A binder for this site on a bacterial plasmid stabilization protein faces a mixed chemical problem. The surface is largely helical, with greasy side chains lying among charged and polar ones, so covering it means displacing water from both kinds. All structures and binding effects here are computed, and would need experiments to confirm them.

Target sequence: MNTEFLPEADAEFREAVRYYEEEAPGVGMAFIAEVHRAISLIVQNPDAAVAVVSGIRRKVLHHFPYNVMYSVEAALVVIVAVAHQKRRPRYWRGRVKKLKERRGQIG

Starting minibinder, 66 residues: DSNEKAYFIRPDGTVEQVTPEEAKRLMKEEEAKGFRLVYRNRTGDLLFFMFENEKGEEVHFPIIRQ

In silico complex, binder last:
């Protein structure tokens, strides 16, 4: 099963990596590893989590105050957000519209 | 080269910066120990490899281009 980051999710991920690596050498690398481990688990069992809203699911990171928000398409996991837990809930909902437009699902 | 940095993350979570050539060597060494590549992803300047053995232990290799 393939994975894809939305551009906004990729930007959030890279910004968090930079932030943590500035705190101490290696912490950004640990964040990278935990995010990608979370994605590998999602790919292994994409239906394990219940949807929180509009088909978007959440994977909570173990050691960092972040959630990975994702959508499961037929053969693709789309990472919608790499969301700091202090952000306003569902701030990423506008990205769902962009995802549907890309898939041709908005009529 | 000096524009790429690689890292080796051990099962206990310790992180060591290594050269890209050393990362390649370490991946082969971990494979010889029974680790298998189970996840690979490229996101922009980041390439990430994750290996897992039969016990469920993991080693990770982030490689970042500057």
């Amino acid at each position: 099963m393939n994975t894809e980051f939305l551009p906004e999710a990729d930007a959030e991920f890279r910004e968090a990596v930079r932030y943590y690596e500035e705190e101490a050498p290696g912490v950004g690398m640990a964040f990278i590893a935990e995010v990608h481990r979370a994605i590998s688990l999602i790919v292994q069992n994409p239906d394990a989590a219940v949807a929180v809203v509009s088909g978007i699911r959440r994977k909570v990171l173990h050691h960092f105050p972040y959630n990975v928000m994702y959508s499961v398409e037929a053969a693709l996991v789309v990472i919608v957000a790499v969301a700091h837990q202090k952000r306003r809930p569902r701030y990423w909902r506008g990205r769902v519209k962009k995802l549907k437009e890309r898939r041709g699902q908005i009529g | 080269d000096s524009n790429e940095k690689a890292y080796f993350i051990r099962p206990d979570g310790t992180v060591e910066q290594v050269t890209p050539e050393e990362a390649k060597r370490l991946m082969k060494e971990e494979e010889a120990k029974g680790f298998r590549l189970v996840y690979r992803n490229r996101t922009g300047d980041l390439l990430f490899f994750m290996f897992e053995n039969e016990k469920g232990e993991e080693v990770h290799f982030p490689i970042i281009r500057q």

The binder presents a beta sheet to the target. Its Tyr7, Ile9, Val15 and Ile64 gather around target Met29, its Tyr39, Asn41 and Phe48 meet target His36, and its Met50 and Glu58 lie against target Arg37.

Trial 1 makes Y39F and E58Y in the starting design, and the pair is predicted to weaken binding. Binder Tyr39, on strand 3, hydrogen-bonds to target His36, while Glu58, on strand 5, forms a salt bridge with target Arg37. The substitutions remove a hydroxyl and a charge, and either loss could matter. The variant cannot be placed reliably on the target.

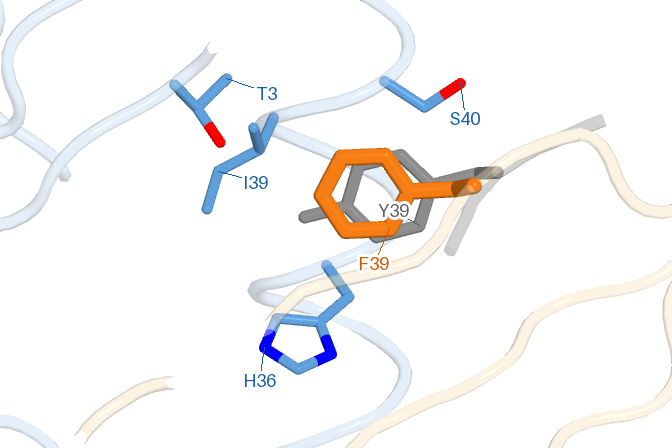
Y39F near target Thr3, His36, Ile39 and Ser40, with the old side chain gray, the new one orange and target residues blue. The close-ups each come from a single predicted structure, whose polar contacts are dashed; the text counts only contacts that most of the models share.

Trial 2 combines Q17E and F49Y, whose computed effect is to weaken binding. Neither binder Gln17, on strand 2, nor Phe49, on strand 4, touches the target consistently, and the variant's position is uncertain. The contacts do not explain this result.

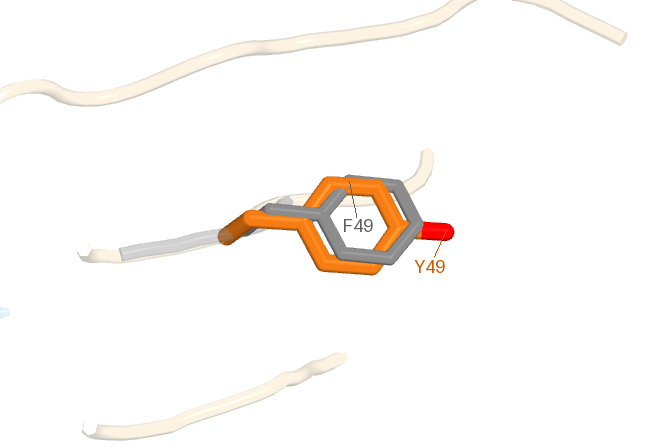
F49Y overlaid on the earlier pose, with no target residue close enough to draw.

With Y39F alone, in trial 3, the binder is expected to underperform the starting design. Phenylalanine retains the ring that rests against target His36, Ile39 and Ser40, yet no dependable complex emerges. In this background, the hydrogen bond from tyrosine to His36 probably helps hold the binder in place.

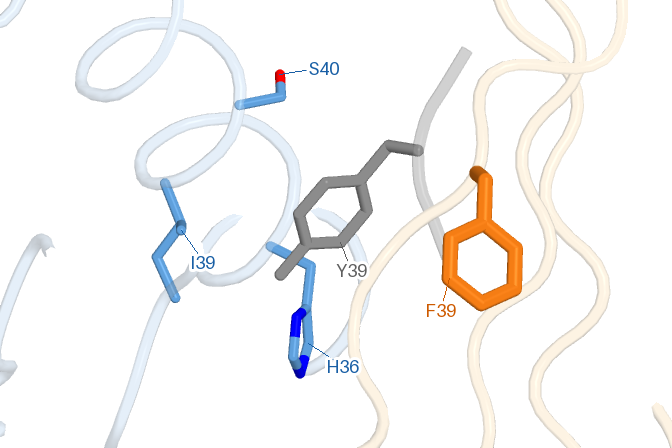
Y39F overlaid on the earlier pose, beside target His36, Ile39 and Ser40.

If L46I and F48K are made, as in trial 4, predicted binding is poorer. On binder strand 4, Leu46 contacts target Phe13 and Ile32, and Phe48 covers target Ile32, Ala33 and His36. The variant has no clear binding mode. Burying a lysine charge could be costly, as could the altered branching of isoleucine.

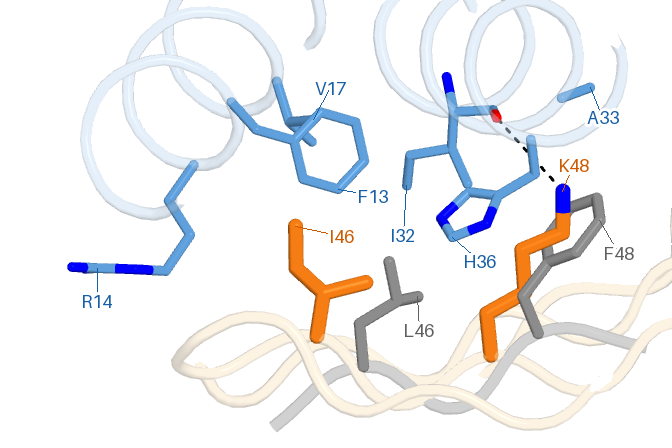
L46I and F48K among target Phe13, Ile32, Ala33 and His36.

In trial 5, Y39F with P62I renders the modelled binder far stickier toward the target. On binder strand 5, Pro62 only grazes target Met29 and Ile32, whereas Ile62 packs against both. Phe39 keeps target Ile39 and Ser40 but loses His36, and binder Phe48 gives up target Ile32.

Since Y39F alone ranks lower, P62I accounts for the difference, plausibly by filling a hydrophobic gap and suiting a strand better than proline does. Whether Phe39 beats tyrosine once Ile62 is present is untested. Both substitutions carry forward in the best design so far.

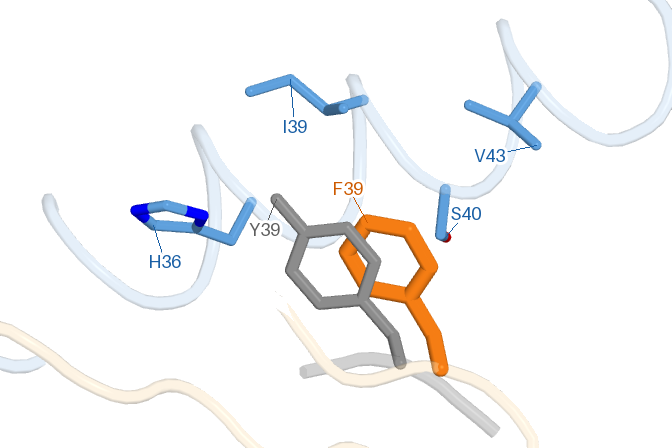
Y39F beside target His36, Ile39, Ser40 and Val43.

Trial 6 adds F48R, which is predicted to weaken binding sharply. Binder Phe48 now lies on target Ala33 and His36, and with arginine there the complex is poorly defined. Like the earlier lysine variant, this suggests that a positive charge is a poor replacement for the ring, perhaps especially so near target Arg37.

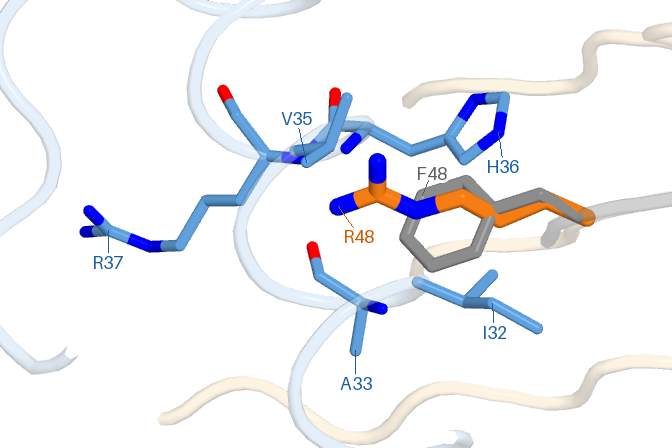
F48R overlaid on the earlier pose, near target Ile32, Ala33, His36 and Arg37.

What F39L does in trial 7 is greatly reduce predicted binding. Binder Phe39 rests on target Ile39 and Ser40, but the leucine variant finds no convincing placement. Leucine is also hydrophobic, so the ring's reach or flat face seems to matter.

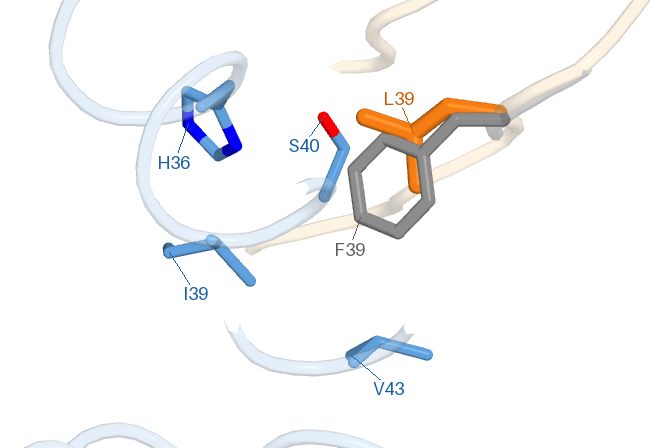
F39L overlaid on the earlier pose, facing target His36, Ile39, Ser40 and Val43.

With Y7W included, in trial 8, the binder is expected to outbind the best design so far. Both the old and new rings on binder strand 1 lean against target Met29. The partner is unchanged, but the broader indole may cover the polarizable methionine side chain more fully. Y7W is kept alongside Y39F and P62I.

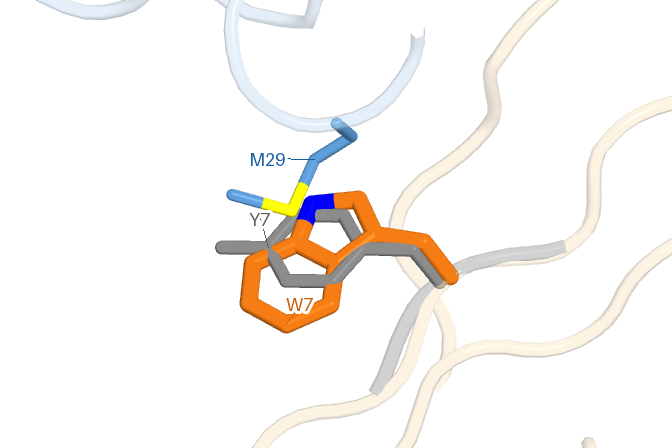
Y7W next to target Met29.

When V15L is made in trial 9, binding is predicted to be poorer. Binder Val15, on strand 2, touches target Gly26 and Met29, while leucine retains only Met29. Binder His60 also shifts from target Ala33 to Arg37. The longer side chain may fit less closely against the target's loop and nudge the sheet.

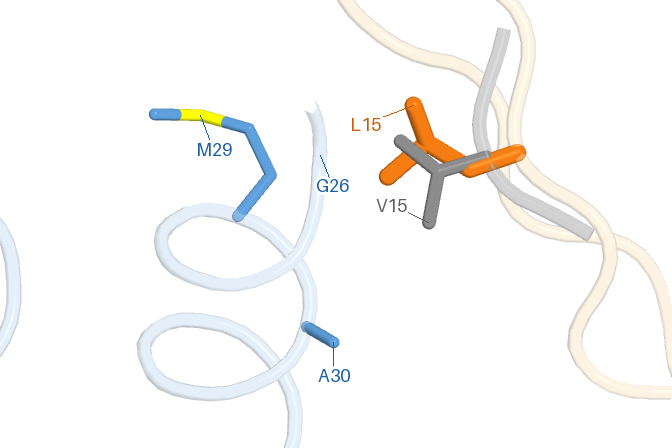
V15L near target Gly26, Met29 and Ala30.

In trial 10, T43I leaves the binder with much less computed affinity. In the best design so far, Thr43 on strand 3 contacts target Phe5, hydrogen-bonds to His36 and makes a backbone hydrogen bond to Arg14. The variant's orientation is unresolved. Isoleucine keeps the branching but has no hydroxyl, which points to a need for a polar partner here.

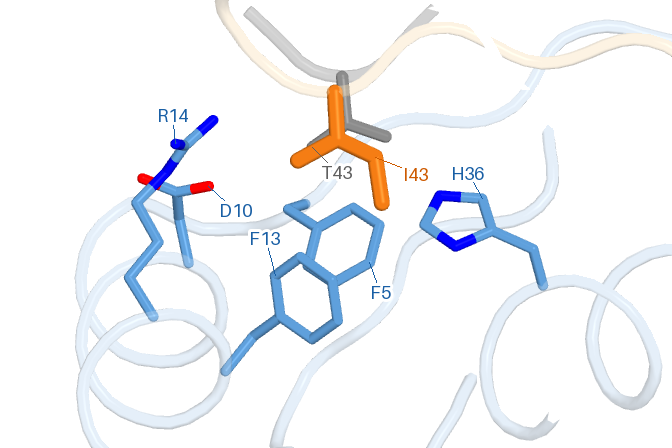
T43I overlaid on the earlier pose, among target Phe5, Asp10, Phe13, Arg14 and His36.

Trial 11 introduces E58R, and binding is predicted to weaken greatly. The salt bridge between binder Glu58 and target Arg37 is no longer possible, and no trustworthy arrangement results. Repulsion between the arginines probably compounds the loss.

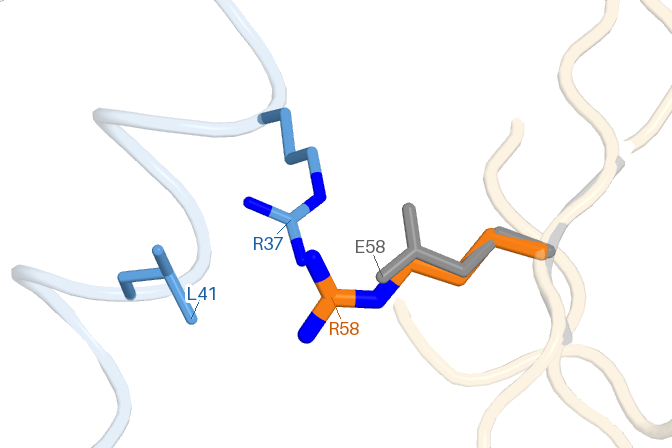
E58R overlaid on the earlier pose, near target Arg37 and Leu41.

The computed effect of N41V, in trial 12, is a large loss of binding. Binder Asn41, on strand 3, hydrogen-bonds to target Thr3 and sits against His36. With valine, the model cannot locate the binder reliably. Valine generally suits strands, but that apparently does not make up for the missing amide.

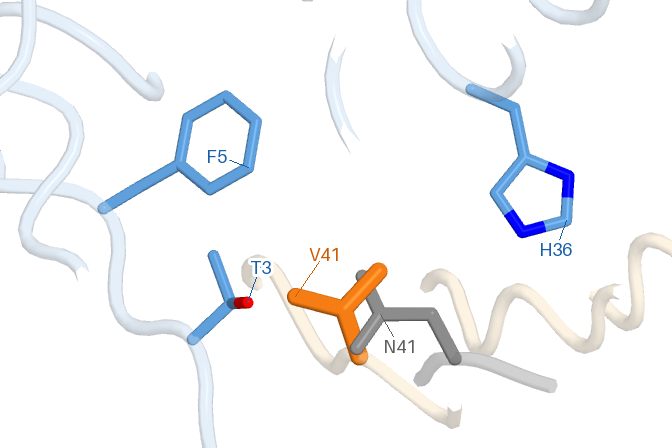
N41V beside target Thr3, Phe5 and His36.

Carrying T43K in trial 13, the binder is expected to fall far short of the best design so far. Binder Thr43's links to target Phe5, Arg14 and His36 give way to an uncertain interface. Lysine might in principle pair with target Asp10, but Arg14 is also close and may repel it. Polarity alone seems insufficient.

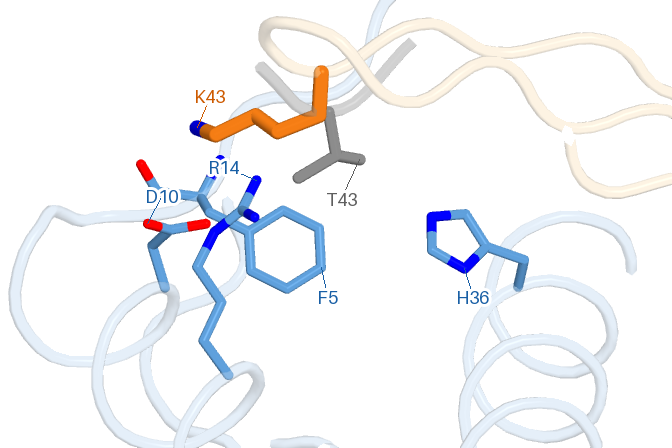
T43K overlaid on the earlier pose, among target Phe5, Asp10, Arg14 and His36.

If I9N is made, as in trial 14, modelled binding is poorer. Binder Ile9, on strand 1, now only brushes target Met29 and Ala33, and asparagine brushes these and Ala30. Elsewhere, the hydrogen bond to target His36 passes from binder Thr43 to Asn41, and binder Leu46 gains contact with that histidine. An amide may suit the nonpolar edge less well, though the contacts give no clear cause.

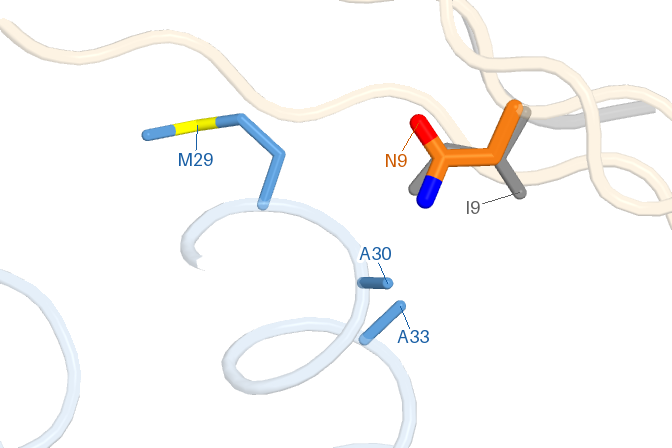
I9N near target Met29, Ala30 and Ala33.

In trial 15, V15R and G44L together make the modelled binder much less sticky. Binder Arg15 hydrogen-bonds to the backbone of target Gly26 but loses Met29, while Leu44, in a binder loop, skims target Arg14 as glycine does. Binder Asn41 gains a hydrogen bond to target His36, but Thr43 loses its bonds to target Arg14 and His36, and Met50 leaves target Arg37. The losses appear to outweigh the gains, and neither substitution can be singled out.

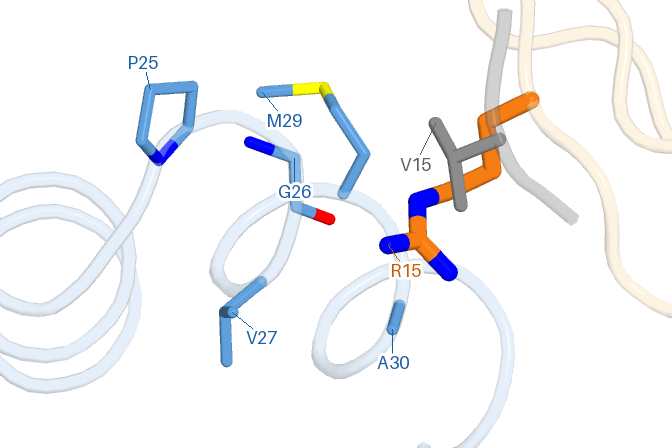
V15R beside target Pro25, Gly26, Val27, Met29 and Ala30.

Trial 16 makes M50E, which is predicted to weaken binding severely. Binder Met50, on strand 4, lies along target Arg37. Glutamate could in principle form a salt bridge there, but no well-defined complex appears. It may sacrifice useful nonpolar surface or put too much negative charge beside binder Glu58.

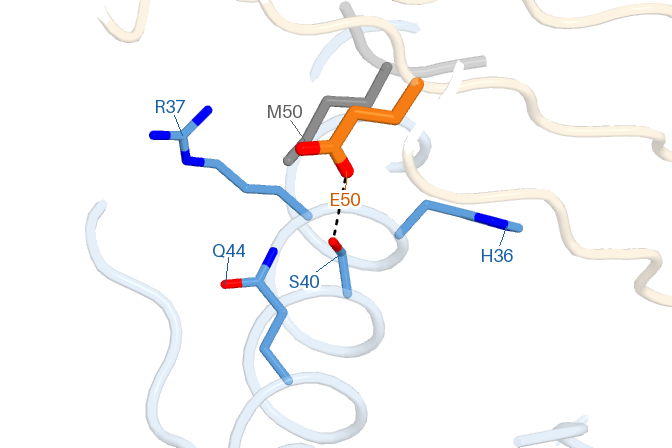
M50E near target His36, Arg37, Ser40 and Gln44.

What V15Y and E58D do in trial 17 is sharply lower predicted binding. The original binder residues meet target Gly26 and Met29 at one end of the site and Arg37 at the other, and the new contacts cannot be assigned. Tyrosine may crowd the target's loop, aspartate may be too short for the salt bridge, or both.

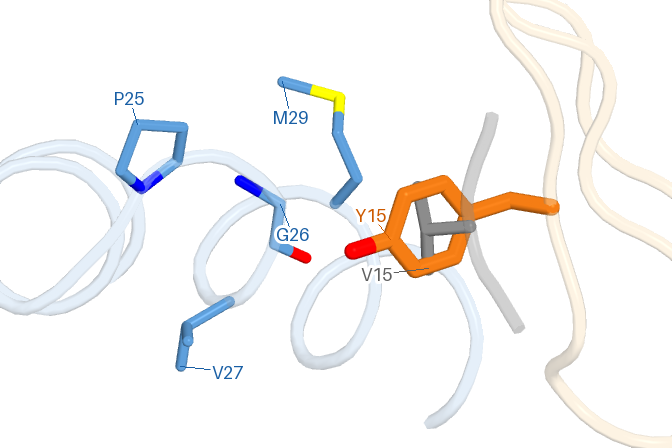
V15Y beside target Pro25, Gly26, Val27 and Met29.

With T43Q, in trial 18, the binder is expected to outbind the best design so far. Binder Gln43 keeps threonine's interactions with target Phe5, Arg14 and His36, and adds packing against Phe13 and a hydrogen bond to Asp10. Target His36 also gains a hydrogen bond from binder Asn41 and contact with Leu46, although binder Ile64 leaves target Met29. A longer, neutral amide that both donates and accepts hydrogen bonds seems to offer what isoleucine and lysine cannot. T43Q is kept.

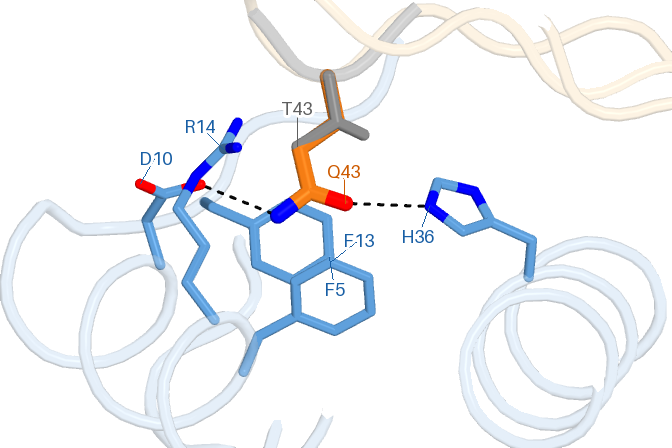
T43Q among target Phe5, Asp10, Phe13, Arg14 and His36.

When F39L is made on this new background, in trial 19, predicted binding is far poorer. Binder Phe39 spans target Ile39, Ser40 and Val43, whereas leucine reaches only Ser40. Binder Leu46 also loses target His36. This supports the inference that the ring is needed to reach the hydrophobic end of the helix.

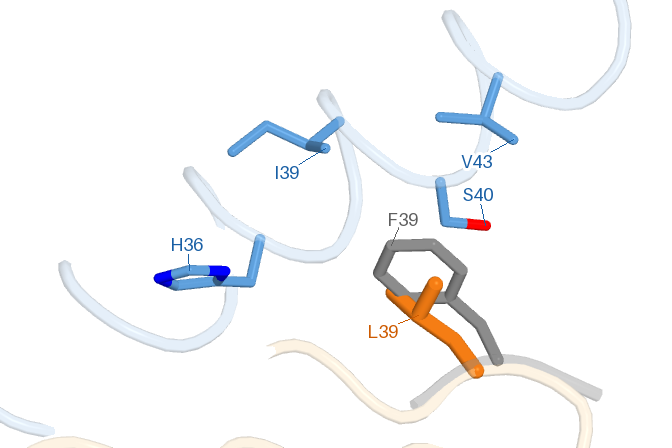
F39L facing target His36, Ile39, Ser40 and Val43.

The best design overall is that of trial 18, carrying Y7W, Y39F, T43Q and P62I. Its interface is modelled with confidence, and its predicted binding is far better than that of the start.

Final sequence: DSNEKAWFIRPDGTVEQVTPEEAKRLMKEEEAKGFRLVFRNRQGDLLFFMFENEKGEEVHFIIIRQ

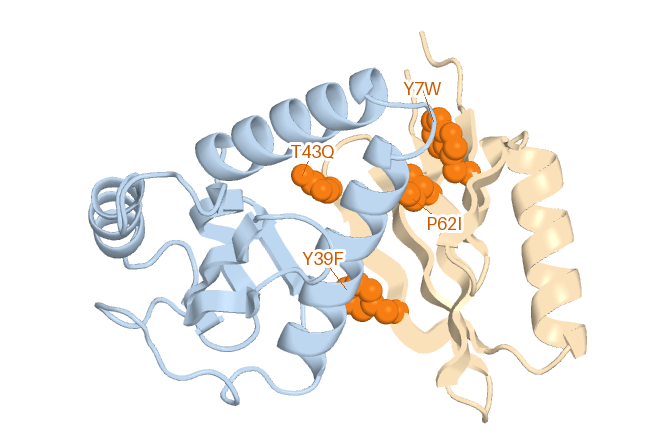
The final complex, with the target pale blue, the binder pale orange and the side chains that differ from the start as orange spheres.

The predictions favor hydrophobic cover along the target's helix. Around target Met29 and Ile32, that means a broad aromatic at binder position 7, a compact valine at 15 and isoleucine at 62, with a nonpolar residue at 9. Further along, binder Leu46 and Phe48 cover the region around target His36, and a ring at binder position 39 reaches target Ile39 and Val43.

At the polar spots, they favor closely matched partners: neutral amides at binder positions 41 and 43 for target Thr3, Asp10 and His36, and glutamate at 58 for target Arg37. Binder Asp45 also pairs with target Arg14, though no trial tests it. The binder changes to avoid, on these predictions, are positive charge at 43, 48 or 58, glutamate in place of Met50, purely hydrophobic side chains at 41 or 43, extra bulk at 15, and loss of the ring at 39.